# Reading an antibody interface with anaphase-promoting complex subunit 7

The target is anaphase-promoting complex subunit 7 from Salmonidae, possibly a single domain of it: MNVIDHVRDMAAAGLHSNVRIMSGLLLTMSNNNPELFSPSQKYQLLVYHADAIFHDKEYRNAACKYNMGTAAEESSQQNF

The starting antibody Fv, with heavy (HC) and light (LC) chains each numbered sequentially: VH: EVQLQQSGPVLVKPGASVKISCKASGYTIANHAMHWVRQSNGKSLEWIGRIVALFGLISYKHNFKDKASLTVDKSSSTAYMELHSLTSEDSAVYYCARGQYKYWGQGTTLTVSS VL: QAVVTQESALTTSPGETVTLTCRSSTGALTPFTYPNWVQEKPDHLFTGLIAGTNKRLPGVPARFSGSLIGDKAALTITGAQTEDEAIYFCALEYGDTTVFGGGTKLTVL

Modelled complex:
């Protein structure tokens, strides 16, 4: 089971603070080492991160992260 | 100094499987992506897949999902690509490349001849 | 499936500025397409030059730069040298896969 599967499982278990912390750390690693995650994987992390922020009543920050996630999704979907 | 040393040339018959190795030195192999790429007869490069062992992430080009299997042995600092059900169309030079493609192995020539 | 298109060949002279381009069949590039540039010198000597559109990799001479120009990724060599004669590939990211262009053979006369 890969690291993104673990984030998914935490989100499904309602562990929103853990999702926010973990996805945030992984996104920071992705920005510092872009080779670690594909555009599709980065998009998934952005969505999990924004959803977790929204649940913690940080709606303003979650809306910003959704906009970033949408741009990544458009890039990842273009290779079909 | 980062170096990627690949296993030597291979000659096999159609239907065989082979395992190509890529030994990494000068860095921790699991902490970087390892790509596999082939070049047929001096033509364009064809990306096969990549592995990020630290996170258990493996990705394949769609047409290689049943052809290639990627692994990393951390204890020997070696990445492997196993190729299955070989045909003459798989004859090429195969390369491993780290992360942002800065460092490449020397290439492994695979010849599949009937 | 995406096709990545590059000029097949370009000729330049020492001291000149030359720009190689890289285009996706799927349309405009974004930072998430993550263009990379790779140099192949004779005897299959490969090395990466540029990652993520414009990030020069360690040890790459300053005359190499990367950019986005319109719908394309571009590699510019400012003040080309005879040792820059090589084949240059671009690589674009699509989801969780990579597609290489056909390569541009650069001749420096």
């Amino acid at each position: 089971m890969n690291v993104i599967d673990h984030v998914r499982d935490m989100a499904a278990a309602g562990l929103h603070s853990n999702v926010r912390i973990m996805s945030g750390l992984l996104l920071t690693m992705s920005n510092n080492n872009p080779e670690l995650f594909s555009p599709s994987q980065k998009y998934q992390l952005l969505v999990y991160h924004a959803d977790a922020i929204f649940h913690d009543k940080e709606y303003r920050n979650a809306a910003c992260k959704y906009n970033m996630g949408t741009a990544a999704e458009e890039s990842s979907q273009q290779n079909f | 100094e980062v170096q990627l040393q690949q296993s030597g040339p291979v000659l096999v018959k159609p239907g065989a499987s082979v395992k190509i190795s890529c030994k990494a030195s000068g860095y921790t192999i699991a902490n970087h992506a390892m790509h596999w790429v082939r070049q047929s007869n001096g033509k364009s490069l064809e990306w096969i897949g990549r592995i990020v062992a630290l996170f258990g992430l493996i990705s394949y080009k769609h047409n290689f999902k049943d052809k290639a299997s990627l692994t990393v042995d951390k204890s020997s600092s070696t990445a492997y690509m196993e190729l299955h059900s070989l045909t003459s169309e798989d004859s090429a030079v195969y390369y491993c490349a780290r992360g942002q493609y800065k460092y490449w192995g020397q290439g492994t020539t695979l010849t599949v001849s009937s | 499936q995406a096709v990545v298109t590059q000029e097949s060949a370009l000729t330049t002279s020492p001291g000149e500025t030359v720009t190689l381009t890289c285009r996706s069949s799927t349309g405009a590039l974004t930072p998430f397409t993550y263009p990379n540039w790779v140099q192949e010198k004779p005897d299959h000597l490969f090395t990466g030059l540029i990652a993520g559109t414009n990030k020069r990799l360690p040890g790459v001479p300053a005359r190499f730069s990367g950019s986005l120009i319109g719908d394309k990724a571009a590699l510019t060599i400012t003040g080309a040298q005879t040792e820059d004669e090589a084949i240059y590939f671009c690589a674009l990211e699509y989801g969780d896969t990579t597609v290489f262009g056909g390569g541009t053979k650069l001749t420096v006369l």

All structures and outcomes here are computed predictions, with no lab measurement behind them.

## The light-chain loops and the region around target E35

What does LC E93L/Y94T do? In the starting design, our first baseline, LC E93 rests against target P39 and LC Y94 against target N79. The mutant ranks far worse. It cannot be placed reliably on the target, so its contacts offer no explanation.

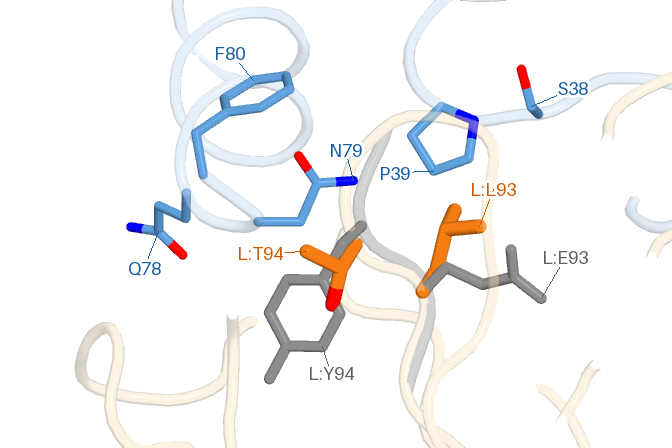
LC E93L/Y94T overlaid on the earlier pose near target P39 and N79, with old side chains gray, new ones orange and target residues blue. The close-ups each come from a single predicted structure, whose polar contacts are dashed; the text counts only contacts that most of the models share.

How about LC T30I/T97P? LC T30 hydrogen-bonds to target S75, while LC T97 has no stable contact. The predicted effect is negative. Neither new residue holds on to the target, and LC Y34 moves from target P34 to P39. The lost hydrogen bond may matter, or proline may strain its loop.

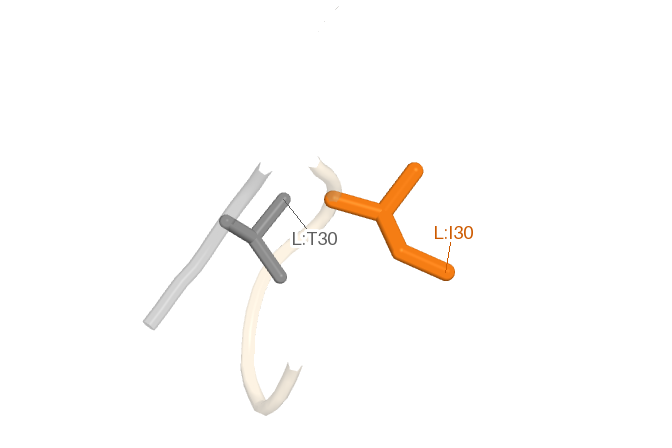
LC T30I, with the old binder overlaid on the new pose and no target residue near enough to draw.

Can the interface take HC A33L/G99L with LC E93N? HC A33 lies against target E35 and makes a backbone hydrogen bond to it, HC G99 grazes E35, and LC E93 touches target P39. This ranks much worse, with no dependable pose. Two leucines may crowd the space around E35, though the LC change could also be responsible.

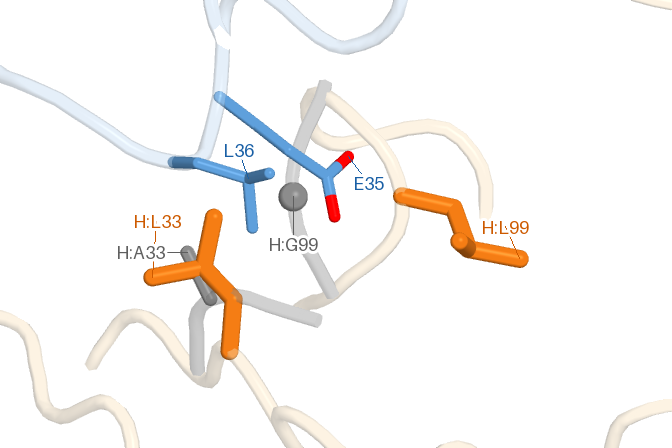
HC A33L/G99L overlaid on the earlier pose beside target E35 and L36.

What follows from HC H32R with LC Y34R? HC H32 touches and hydrogen-bonds to target E35, and LC Y34 leans on target P34. The pair is expected to enhance affinity and becomes the baseline. HC R32 forms a salt bridge with E35, while LC R34 hydrogen-bonds to the target backbone at P34 and F37 and lies against P39. Arginine suits both an acidic side chain and exposed backbone carbonyls, so either change could account for the gain.

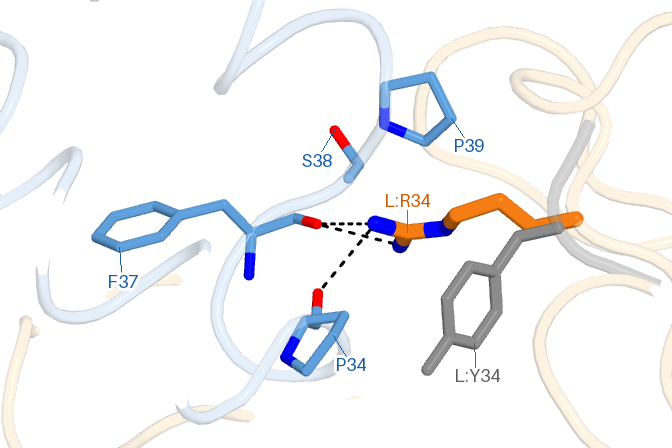
LC Y34R beside target P34, F37 and P39.

Where does LC R34Q/E93D lead? LC R34 makes those backbone bonds, and both old residues touch target P39. The predicted effect is strongly negative. The pose shifts, with LC Q34 bonding to target P39 and S40, and LC D93 to S38 and S40. These new hydrogen bonds apparently do not make up for the arrangement they replace.

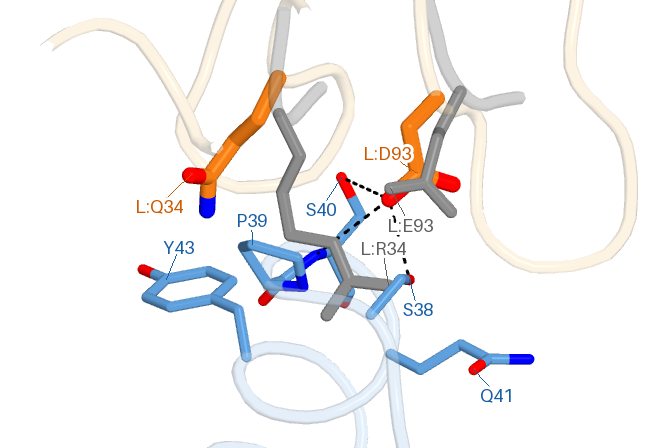
LC R34Q/E93D near target S38, P39 and S40, with the old binder overlaid on the new pose.

## The second heavy-chain loop and its surroundings

What about HC M34I/L57M/Q100Y? HC L57 sits against target N2, I4, F37 and Q41, HC Q100 skims target P34 and E35, and HC M34 has no lasting contact. The mutant ranks far below the baseline. No trustworthy pose emerges, leaving the cause open.

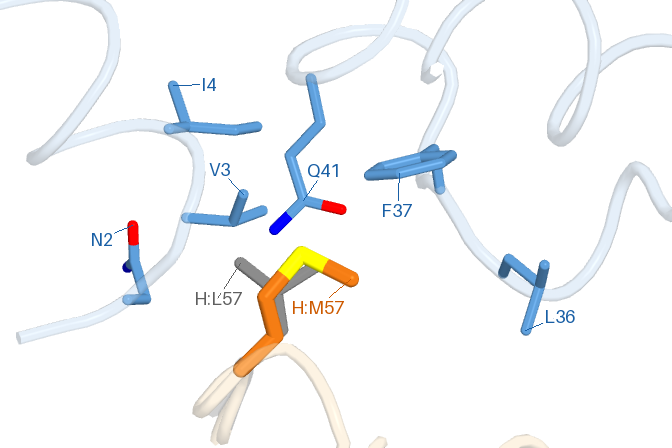
HC L57M among target N2, I4, F37 and Q41.

How does LC R34L/Y94D/G95D fare? LC R34 bonds to the target backbone, LC Y94 now has no stable contact, and LC G95 brushes target S38, P39 and S40. Affinity is predicted to fall sharply. LC D95 gains a hydrogen bond to S40, but LC L34 and D94 make no lasting contact. Leucine's side chain cannot donate hydrogen bonds, which plausibly explains part of the loss.

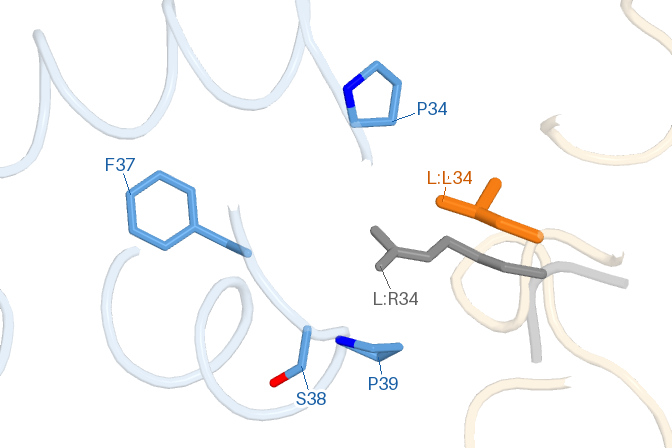
LC R34L beside target P34, F37 and P39.

And HC V52L with LC A28N/D96T? HC V52 rests on target L36, LC D96 lightly touches target S38 and S40, and LC A28 makes no regular contact. This ranks far worse and yields no reliable pose. Space beside L36 may be tight, but that is a guess.

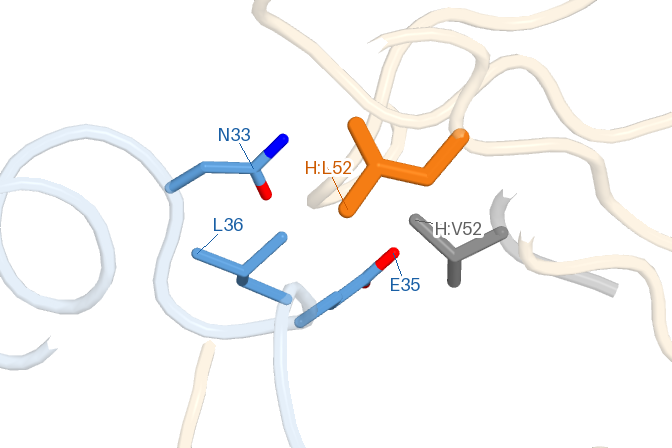
HC V52L near target E35 and L36.

What comes of HC G56Y/L57M with LC T26H? HC G56 grazes target N2, HC L57 spans target N2, I4, F37 and Q41, and LC T26 has no steady partner. The predicted effect is large and negative. HC Y56 reaches N2 and LC H26 stays unengaged, while HC M57 keeps only N2 and F37. Losing I4 and Q41 may contribute.

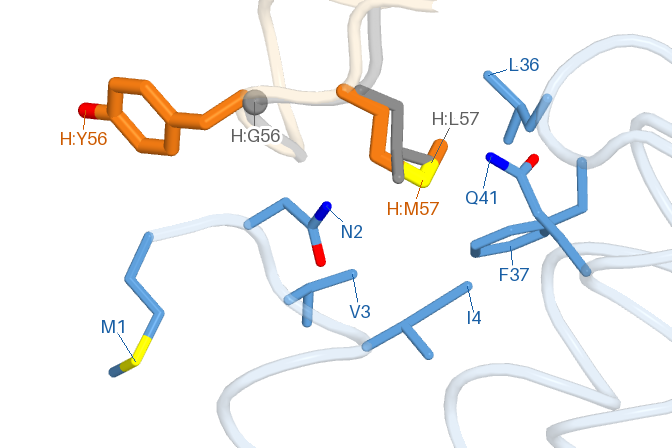
HC G56Y/L57M near target N2, I4, F37 and Q41.

What does HC G56R do alone? The glycine has only that glancing contact with target N2. The mutant ranks better and is the new baseline. HC R56 lies against N2, so added contact at the target's N-terminus probably helps. Tyrosine reached N2 too, but its companion changes may have masked any benefit.

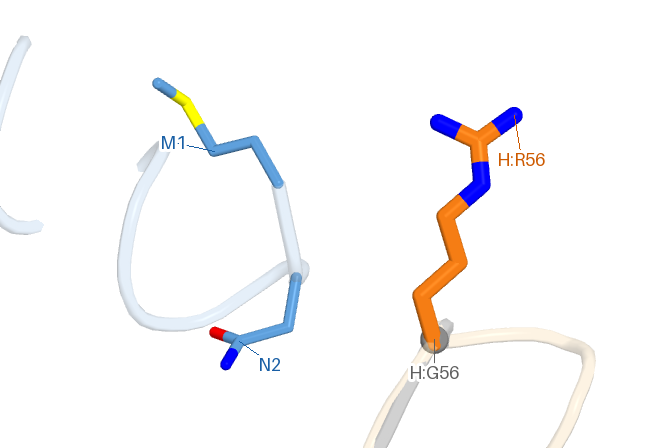
HC G56R beside target M1 and N2.

## The edges at target Y43 and N2

Does LC T30G/P31I/Y94I make a difference? None of the three old residues holds a stable contact in this baseline. The predicted effect is positive, and all three changes carry forward. Only LC I31 engages the target, setting its hydrophobic side chain against Y43. Elsewhere, HC A33 gains a backbone hydrogen bond to target E35, and LC D96 bonds to target S38. The Y43 contact is a plausible reason, though a reshaped loop could matter too.

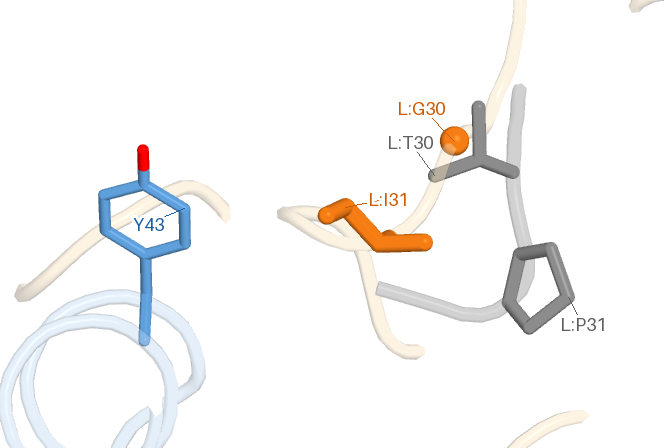
LC T30G/P31I near target Y43, with the old binder overlaid on the new pose.

What about LC F32Y next door? LC F32 also leans on target Y43. The ranking is essentially unchanged, and the baseline stays. Tyrosine keeps the contact, and its hydroxyl seems to add nothing.

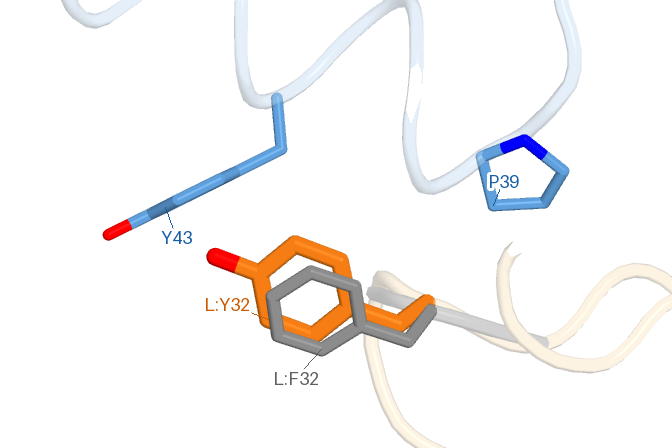
LC F32Y near target P39 and Y43.

How does HC R56H/L57F compare? HC R56 touches target N2, and HC L57 covers target N2, I4, F37 and Q41. The predicted effect is neutral, so the pair is not adopted. HC H56 still meets N2, and HC F57 keeps leucine's partners while adding target V3. Rings appear acceptable here, but the extra contact brings no net gain.

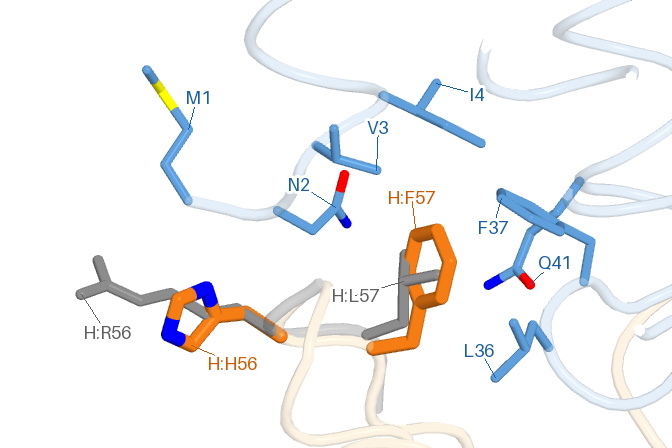
HC R56H/L57F near target N2, V3, I4, F37 and Q41.

## The target's E35 to Q41 stretch and its hydrophobic neighbors

What happens with HC R50N and LC E93L? HC R50 hydrogen-bonds to target Q41 and the backbone of target E35 and L36, while LC E93 touches target P39. The pair is expected to reduce affinity. LC L93 keeps P39, but HC N50 only skims E35, and HC R32 and A33 each lose a contact with it. Asparagine is probably too short to stand in for arginine, although the changes are not tested separately.

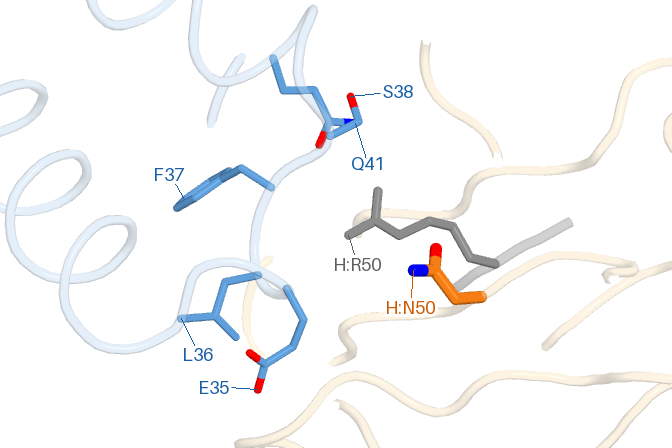
HC R50N near target E35, L36 and Q41.

How about HC R56G/Q100D with LC R34Y? HC R56 touches target N2, HC Q100 grazes target E35, and LC R34 bonds to the backbone of target P34 and F37. The mutant ranks much worse. HC G56 nearly loses N2, and LC Y34 merely rests on P34. HC D100 makes a backbone hydrogen bond to E35 but brings two negative charges together. Repulsion and both lost arginines may contribute.

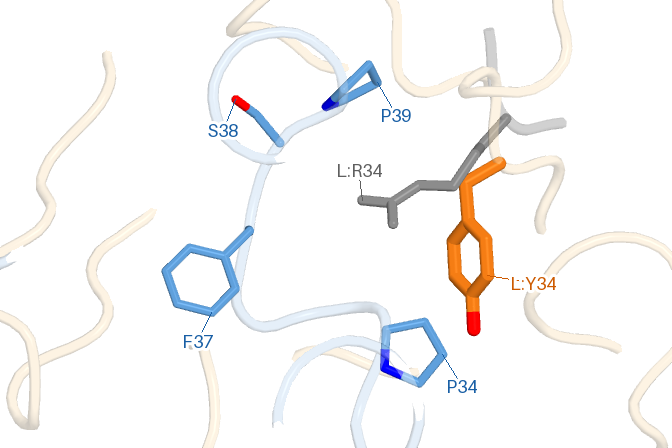
LC R34Y beside target P34, F37 and P39.

What does HC F55S/S59E do? HC F55 nestles among target V3, L26, M29, L36 and F37, with a backbone-to-backbone hydrogen bond to V3. HC S59 brushes target Q41. A large drop in affinity is predicted. The pose moves, HC S55 reaches only L36 and F37, and HC E59 just skims target S38. A small polar side chain likely cannot fill this hydrophobic patch.

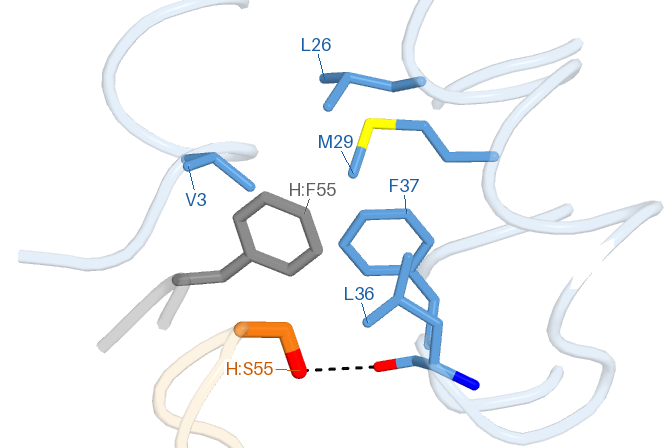
HC F55S among target V3, L26, M29, L36 and F37.

And HC F55N with LC I31F/R34P? HC F55 occupies that patch, LC I31 touches target Y43, and LC R34 bonds to the target backbone. This ranks far worse, with no credible pose. Removing two well-connected side chains together is a likely cause.

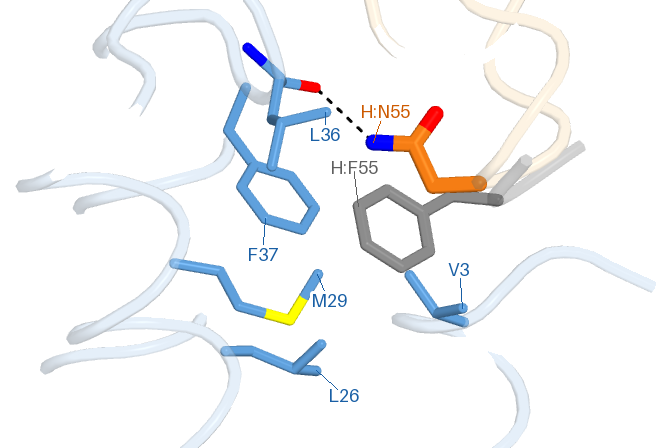
HC F55N among target V3, L26, M29, L36 and F37.

What is the effect of HC N31L/S59G with LC F32L? HC N31 grazes target N33 and L36, HC S59 grazes target Q41, and LC F32 rests on target Y43. The mutant ranks about level with the baseline, which stays. HC L31 still skims L36, HC G59 loses contact, and LC L32 keeps Y43, suggesting that this contact needs no aromatic ring.

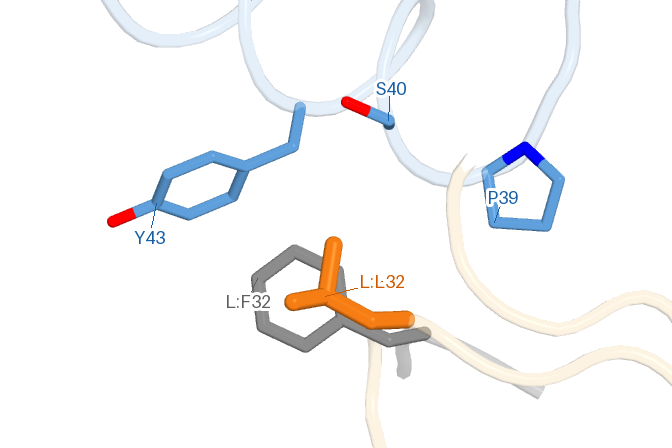
LC F32L near target P39, S40 and Y43.

## What this target wants

The best design carries HC H32R/G56R and LC T30G/P31I/Y34R/Y94I. It ranks far better than the start, and its interface is predicted with confidence.

Its sequence is: VH: EVQLQQSGPVLVKPGASVKISCKASGYTIANRAMHWVRQSNGKSLEWIGRIVALFRLISYKHNFKDKASLTVDKSSSTAYMELHSLTSEDSAVYYCARGQYKYWGQGTTLTVSS VL: QAVVTQESALTTSPGETVTLTCRSSTGALGIFTRPNWVQEKPDHLFTGLIAGTNKRLPGVPARFSGSLIGDKAALTITGAQTEDEAIYFCALEIGDTTVFGGGTKLTVL

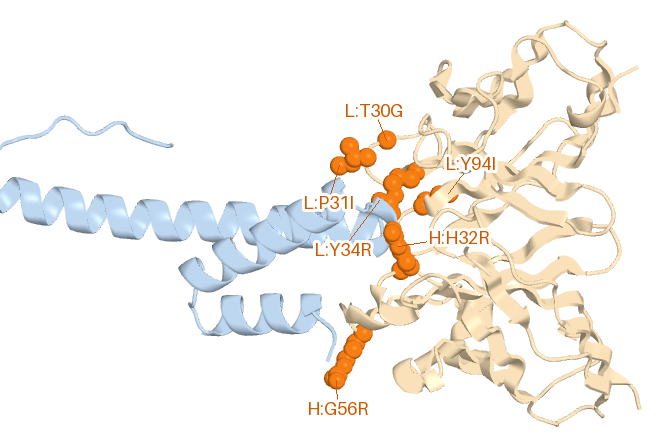
The final complex, with the target pale blue, the binder pale orange and side chains that differ from the start as orange spheres.

The predictions favor long hydrogen-bond donors along the target's N33 to Q41 stretch. HC R32 pairs with target E35, HC R50 bonds to target Q41 and nearby backbone, and LC R34 holds the backbone at target P34 and F37. Small HC A33 fits against E35, while LC E93, G95 and D96 meet target P39, S40 and S38, respectively.

They also favor hydrophobic cover: HC F55 in the patch around target V3, L26 and M29, HC V52 on target L36, and leucine or phenylalanine at HC 57. The edges look more forgiving. Arginine or histidine at HC 56 meets target N2, and LC I31 shares target Y43 with phenylalanine, tyrosine or leucine at LC 32.

The modelled results argue against a small polar residue at HC 55, replacing HC R50, LC R34 or LC E93, and putting bulk or negative charge beside target E35. Each warning comes from mutants with several changes, so no one position's share of the loss is certain.